A protein surface that mixes exposed hydrocarbon with polar groups poses two problems at once: a binder must cover the greasy side chains, and it must replace the hydrogen bonds to any water it pushes aside. The site considered here, on an SCP2 domain-containing protein from a Deltaproteobacteria bacterium, has methionines and phenylalanines on its helices, next to a loop and strand bearing lysines. The binder is an 89-residue helical miniprotein.

Target sequence: MKFNNAKEVFERMPESFDSEAAEGVNVVYQFNINDATPADYTVKIKDGALEVSAGVHENPTLNLSMSEENWLKLVEGKLNPAMAFMSGKIKAKGDLFVAQKFGTYFKLS

Starting binder: SEENIEVTRELFEKKGLSSEKIEKLIEIPVQFSKKDEEEKEEIMDELEEVMEISDEKEMYKKMAEILEKHGIKVSPEDLREFMKILEGN

Backbone model:
């Protein structure tokens, strides 16, 4: 998979969303792609439904911050998530277990 | 980063690891964070190469050798435990 920018990744999330995998899930992910425009995206998953919007949620379950380059590498499978976290390429605030579950809600190979 | 180290500690606590084990494992990212950015990238490039090794035991042995070359002493067993927990296993 290849994407041109961070905005495209967020806009296309519904295409791969797995509502069955997200049954009973209630989480709010806040992404800050610090050099993108827009930089802030809220991804809400509630009871098998997905909502993606630009902006800042006032009480997210987890905040994730990274550069656009690293975001694109991550979603394209060119950057190992654990290694990115260890190296500081991804910065997290909140429940790290929630971060580990994010990819399980999507059918992106 | 200091924030990533703290959320990692919280994850390990949530997994039920003892304080002694947590402090032992957390030394990996603490020592990594002390490297300058050029050395961090060098380490990451080398680690990414050996992560292609299919034999898990050999992979962690090679990863531990790379880290020790850069002044981060860790056993392959501790590194495996650290990475497995961080990967959600």

All structures and effects described here come from computation, not from experiment.

At the outset, binder helix 1 runs past the target's F85, A92, L96 and F97, while helices 2, 3 and 5 gather around the target's A82, M83, M86 and S87. Each step alters the best binder so far, called the working design, and is judged against it. Substitutions always refer to the binder.

In step 1, the binder bearing K14E and M51Q is predicted to engage the target about as tightly as the working design does. On helix 1, the salt bridge from position 14 to the target's D95 gives way to two neighboring negative charges. On helix 3, glutamine lies against the target's N80 and M83 just as methionine does. The salt bridge therefore seems dispensable, unless the two changes offset each other. Neither is kept.

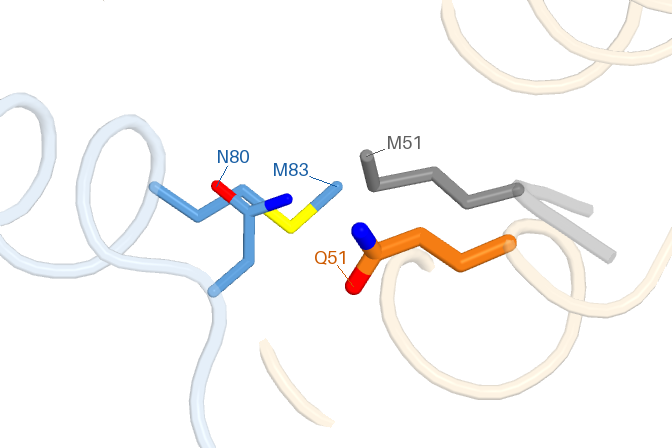
M51Q beside the target's N80 and M83, with the old side chain gray, the new one orange and target residues blue. Here and below, any dashes link polar atoms that lie close in one sampled model; some don't hold up in repeat predictions, and the text doesn't count them.

Following M44L in step 2, predicted binding is essentially unaltered. Leucine preserves this helix 3 position's packing against the target's M83 and S87 and also reaches K89. One medium-sized hydrophobic residue apparently serves as well as another, and methionine stays.

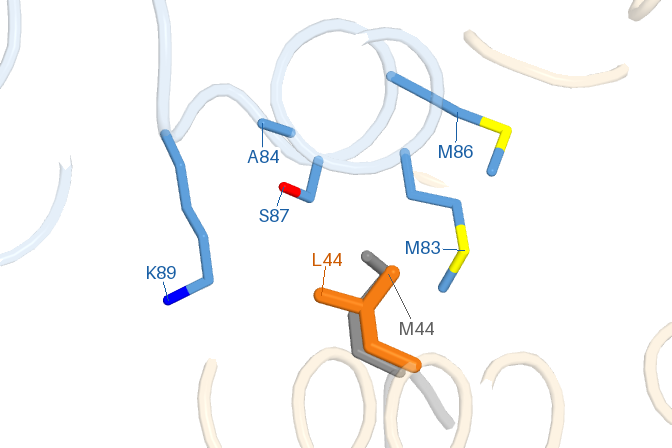
M44L with the target's M83, S87 and K89.

In step 3, the variant with S1L and E3L performs worse in the model than the working design. The terminal serine grazes the target's K91, whereas leucine finds no stable partner. Glutamate 3 rests on the target's K93, but its replacement only brushes A92. Added hydrocarbon probably gains little beside this lysine-bearing strand, where it finds almost nothing to cover.

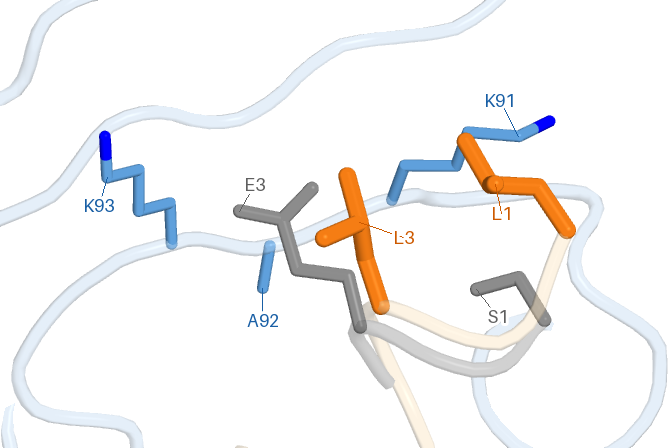
S1L and E3L near the target's K91, A92 and K93.

Step 4 introduces N4Y and M44Q, and this binder is expected to hold the target less tightly. Asparagine 4, on helix 1, hydrogen-bonds to the target backbone at F85, I90 and A92. Tyrosine gives up those bonds and leans on the target's G88 and K91, while binder L11 loses touch with target F97. Glutamine 44 trades the target's S87 for L79 and K89. Losing the small amide's backbone bonds is a plausible cause, though glutamine may share the cost.

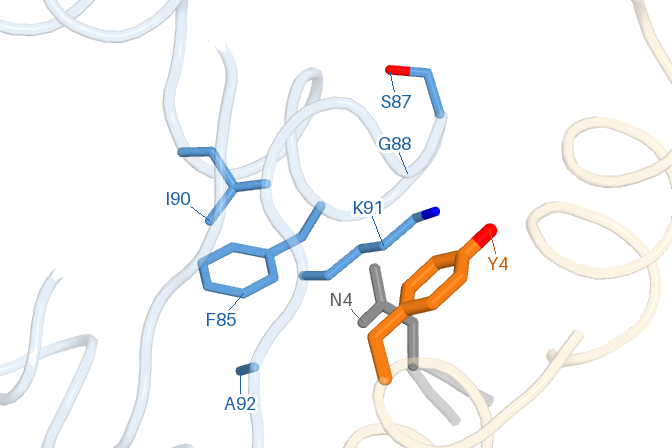
N4Y among the target's F85, G88, I90, K91 and A92.

With L11H in step 5, computed binding is enhanced. Leucine, on helix 1, touches the target's L96, F97 and Q100; histidine retains only L96 and F97, so the contacts do not explain the gain. A ring that combines a flat face with polar nitrogens may suit the edge of a hydrophobic patch. L11H enters the working design.

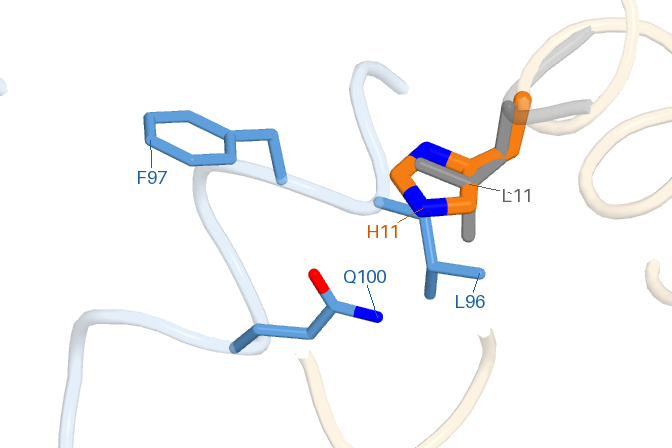
L11H with the target's L96, F97 and Q100.

In step 6, the variant combining K14P and M44L is predicted to perform far worse than the working design. No reliable bound arrangement emerges, so the old contacts, with the target's D95, M83 and S87, have no counterparts to compare. Since M44L alone is neutral in step 2, suspicion falls on proline, which lacks a backbone amide hydrogen and may distort helix 1.

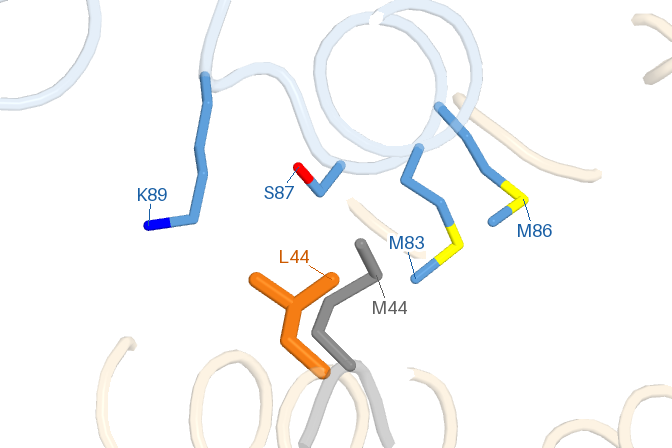
M44L with the target's M83, M86, S87 and K89.

The binder of step 7, bearing V7R and E87D, engages the target less tightly in the prediction. Valine 7, on helix 1, sits against the target's F85 and L96. Arginine leaves F85 for G94, and the design declines despite a new hydrogen bond from binder H11 to target Q100. Position 87, on helix 5, skims the same target residues with either acid, so the likelier problem is a long, charged side chain in a snug spot.

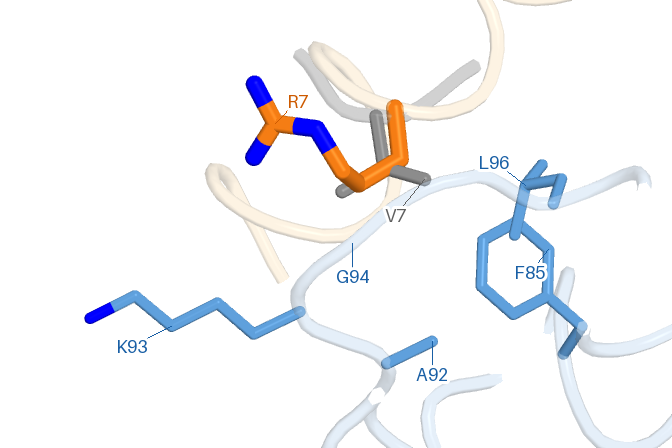
V7R with the target's F85, G94 and L96.

Following M44Q and F82M in step 8, modelled binding is reduced. Glutamine abandons the target's M83 and S87 and touches only K89. On helix 5, methionine 82 still meets the target's M86, but without phenylalanine's broad, rigid ring. Either change could loosen the cover over the target's methionines, and this pairing cannot separate them.

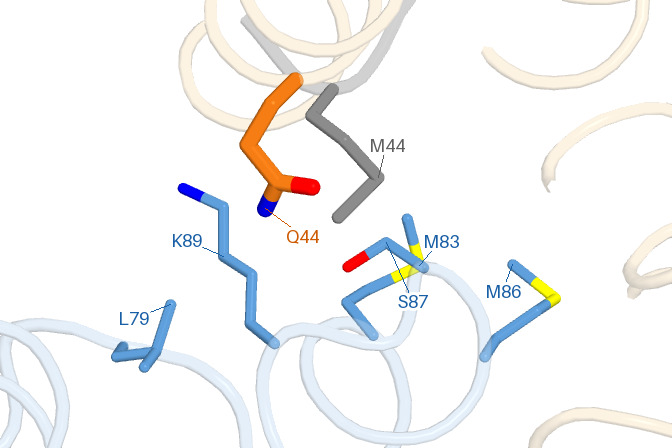
M44Q with the target's M83, S87 and K89.

In step 9, the E48Q and E87R variant fares worse than the working design in the calculation. Glutamate 48, on helix 3, hardly reaches the target's L79 and M83, whereas glutamine hydrogen-bonds to the backbone of K78. Arginine 87 remains marginal, near the target's A82 and Q100. These contacts do not account for the decline, although making the binder more positive might be unfavorable near a lysine-rich site.

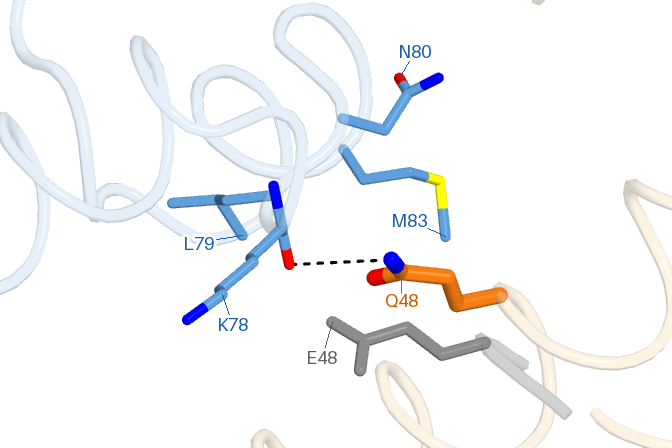
E48Q near the target's K78, L79 and M83.

Step 10 brings V7T and E41D, and the binder is predicted to engage the target more tightly. Threonine, close to valine in shape, keeps the target's F85 and L96, adds packing on A92 and hydrogen-bonds to its backbone. On helix 3, aspartate 41 preserves glutamate's salt bridge to the target's K89. Binder H11 now bonds to target Q100, and binder K14 and K15 settle on target F97 as the D95 salt bridge disappears. Threonine's hydroxyl is an appealing explanation, but it is not tested alone. Both substitutions are carried forward.

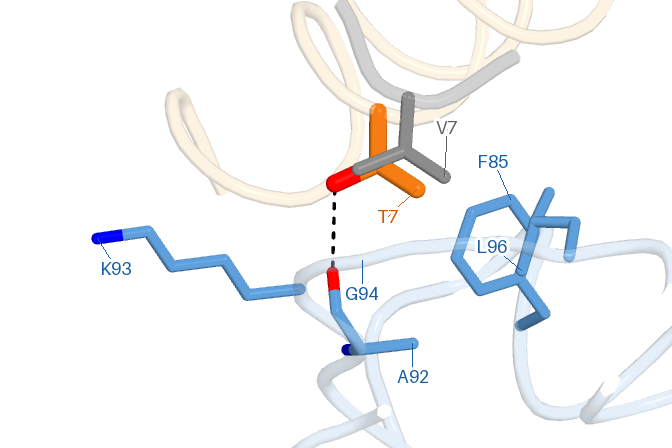
V7T with the target's F85, A92 and L96.

When M44L returns in step 11, computed binding is again about unchanged. Leucine adds the target's K89 to M83 and S87, and the backbone of binder E37 bonds to that lysine, while binder K14 and K15 leave target F97. Contacts can shift without a net benefit, and the working design retains methionine.

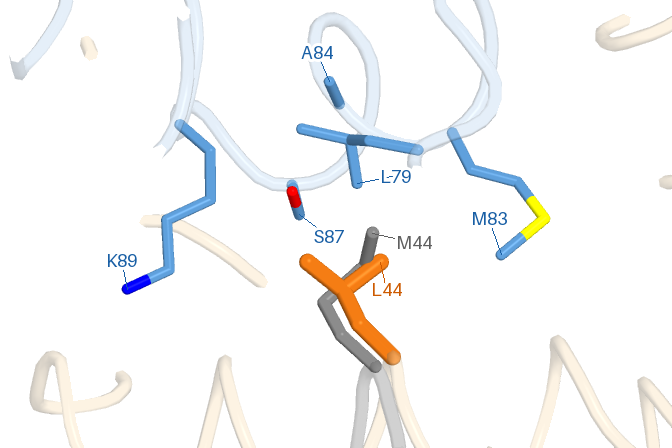
M44L beside the target's M83, S87 and K89.

In step 12, the variant with F32Q and E87K is predicted to perform far worse. Phenylalanine 32, on helix 2, spans the target's M86 and S87; glutamine holds only M86. Binder M44 also loses target S87, and binder M83 loses target A82. Lysine 87 makes only glancing contact, which points toward the missing aromatic ring, though the charge reversal may contribute.

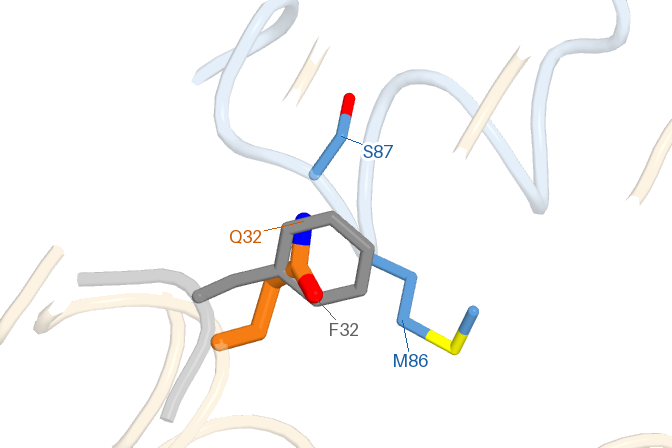
F32Q with the target's M86 and S87.

The binder bearing M83L and L86I, in step 13, is expected to grip the target more tightly than the working design does. Both helix 5 positions keep their partners: 83 packs against the target's A82, M83 and M86, while 86 packs against A82 and F85 and bonds through its backbone to Q100. Elsewhere, binder E3, M51 and L79 gain contact with the target's A92, N80 and M86, respectively. The reshaped hydrophobic pair may let the surfaces seat more closely. Both join the working design, with the credit undivided.

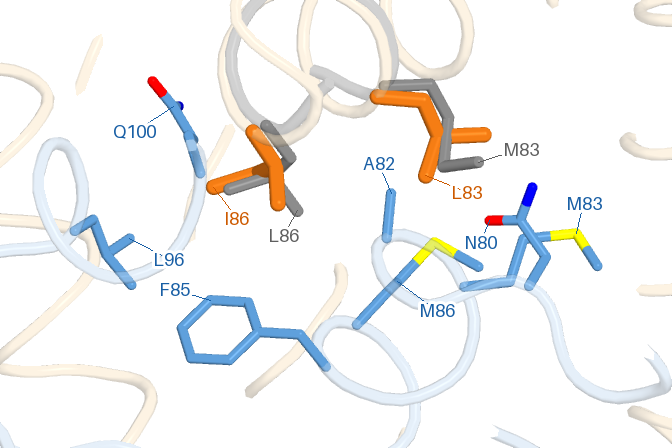
M83L and L86I against the target's A82, M83, F85, M86 and Q100.

Following F32L and S33A in step 14, predicted binding is reduced. Leucine reaches the target's M86 but not S87, and the salt bridge from binder E37 to target K89 is lost. Position 33 has no lasting contact with the target before or after. Hydrophobicity alone thus seems insufficient at 32, where the ring's size and shape probably matter.

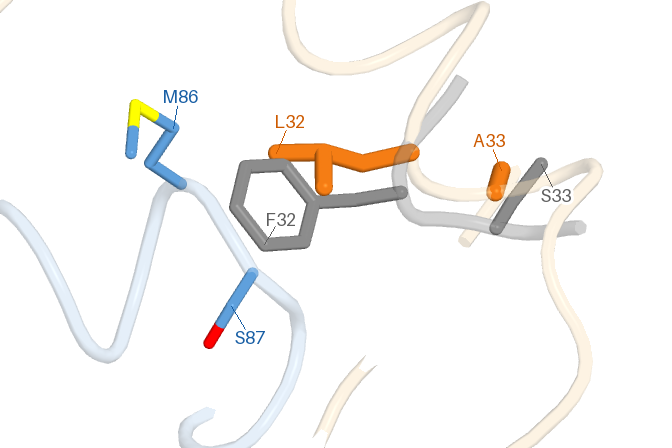
F32L and S33A near the target's M86 and S87.

In step 15, the P29M and K40R variant performs far worse in the model. Proline 29, on helix 2, only grazes the target's M86, while methionine extends to F85. On helix 3, lysine 40 barely meets the target's S87 and K89, but arginine puts its positive charge close to K89. Binder K14 and K15 also lose target F97. Repulsion, an altered helix 2, or both could be responsible.

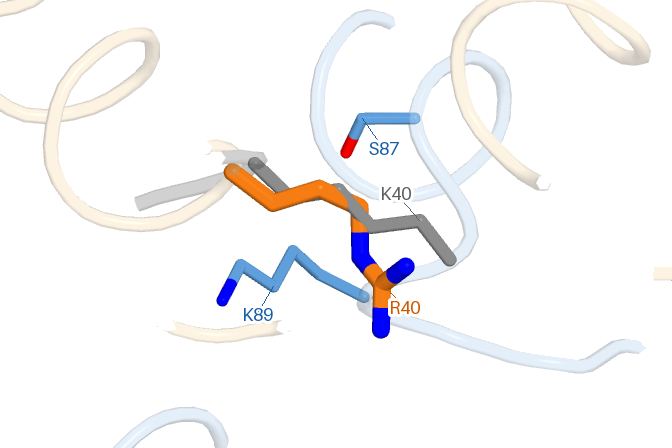
K40R near the target's S87 and K89.

In step 16, the binder bearing F82A alone is predicted to engage the target far less tightly. Alanine still touches the target's M86, yet distant contacts vanish, including binder S1 with target K91 and the packing of binder T7 on target A92. The large ring probably both covers M86 and supports the binder's own shape, a reading consistent with the decline in step 8.

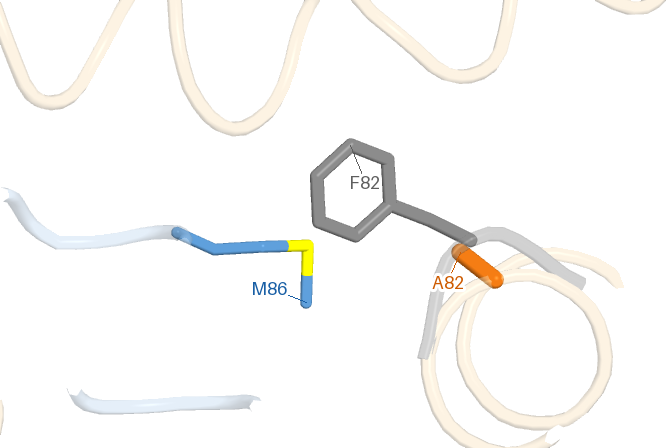
F82A beside the target's M86.

With S1W in step 17, modelled binding is reduced. Serine now rests against the target's K91, whereas tryptophan merely brushes G88 and K91, and binder E3 loses target A92. As with leucine earlier, a bulky hydrophobic residue appears to find no pocket at this terminus.

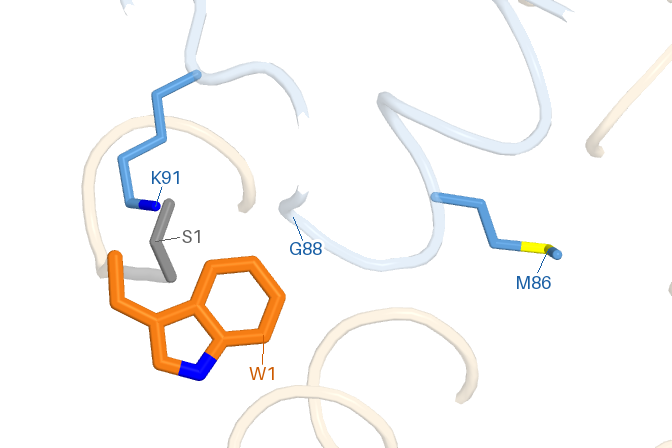
S1W near the target's G88 and K91.

In step 18, the variant carrying F32L and K40E is computed to perform far worse than the working design. Leucine again loses the target's S87. Glutamate 40 packs on that serine but forms no salt bridge with the target's K89, and binder K14 and K15 leave target F97. The drop exceeds that of step 14, suggesting that K40E adds a cost of its own.

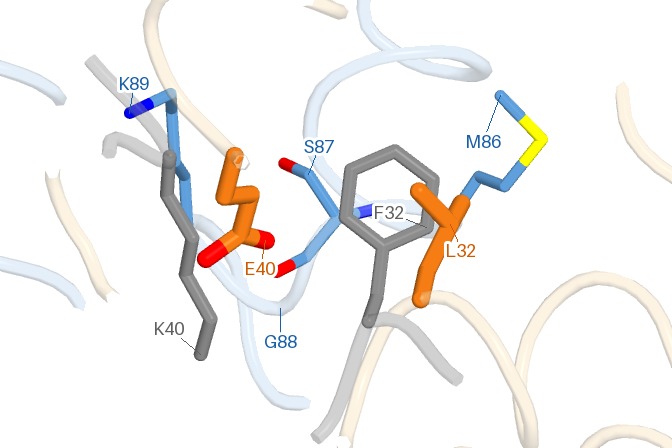
F32L and K40E with the target's M86, S87 and K89.

The binder bearing M44H, in step 19, is predicted to engage the target about as tightly as the working design does. Histidine keeps the target's M83 and S87, adds L79 and K89, and hydrogen-bonds to S87, while binder E3 loses target A92. The new bond may only repay the cost of removing water from a polar ring. Methionine stays.

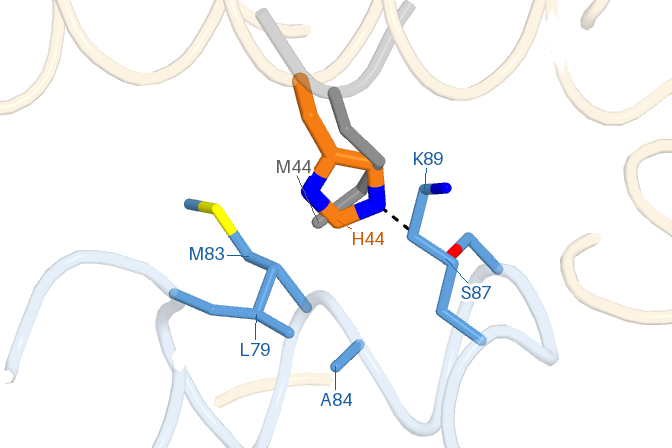
M44H with the target's L79, M83, S87 and K89.

The best design overall is that of step 13, combining V7T, L11H, E41D, M83L and L86I. Its interface is modelled with confidence, and its predicted binding is far better than that of the starting binder.

Final binder: SEENIETTREHFEKKGLSSEKIEKLIEIPVQFSKKDEEEKDEIMDELEEVMEISDEKEMYKKMAEILEKHGIKVSPEDLREFLKIIEGN

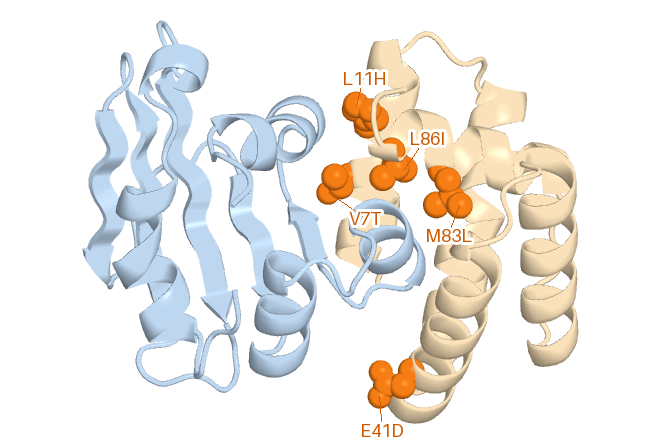
The final complex, with the target pale blue, the binder pale orange and side chains that differ from the start as orange spheres.

For this target, the predictions favor close hydrophobic cover of its A82, M83, F85 and M86. On the binder, that means phenylalanine at 32 and 82, with leucine at 83 and isoleucine at 86 as a pair. Position 44 accepts methionine, leucine or histidine, all of which maintain contact with the target's M83 and S87. Along helix 1, the predictions favor compact polar residues: asparagine 4 and threonine 7 bonding to the target backbone around A92, and histidine 11 beside the target's L96, F97 and Q100. An acid at binder position 41 pairs with the target's K89, whereas the salt bridge to the target's D95 appears optional.

The predictions disfavor smaller replacements for either phenylalanine and bulky hydrophobic residues at the binder's N-terminus. On the less certain evidence of paired substitutions, they also argue against tyrosine at 4, arginine at 7, proline at 14, glutamine at 44, and changing lysine 40 or glutamate 87.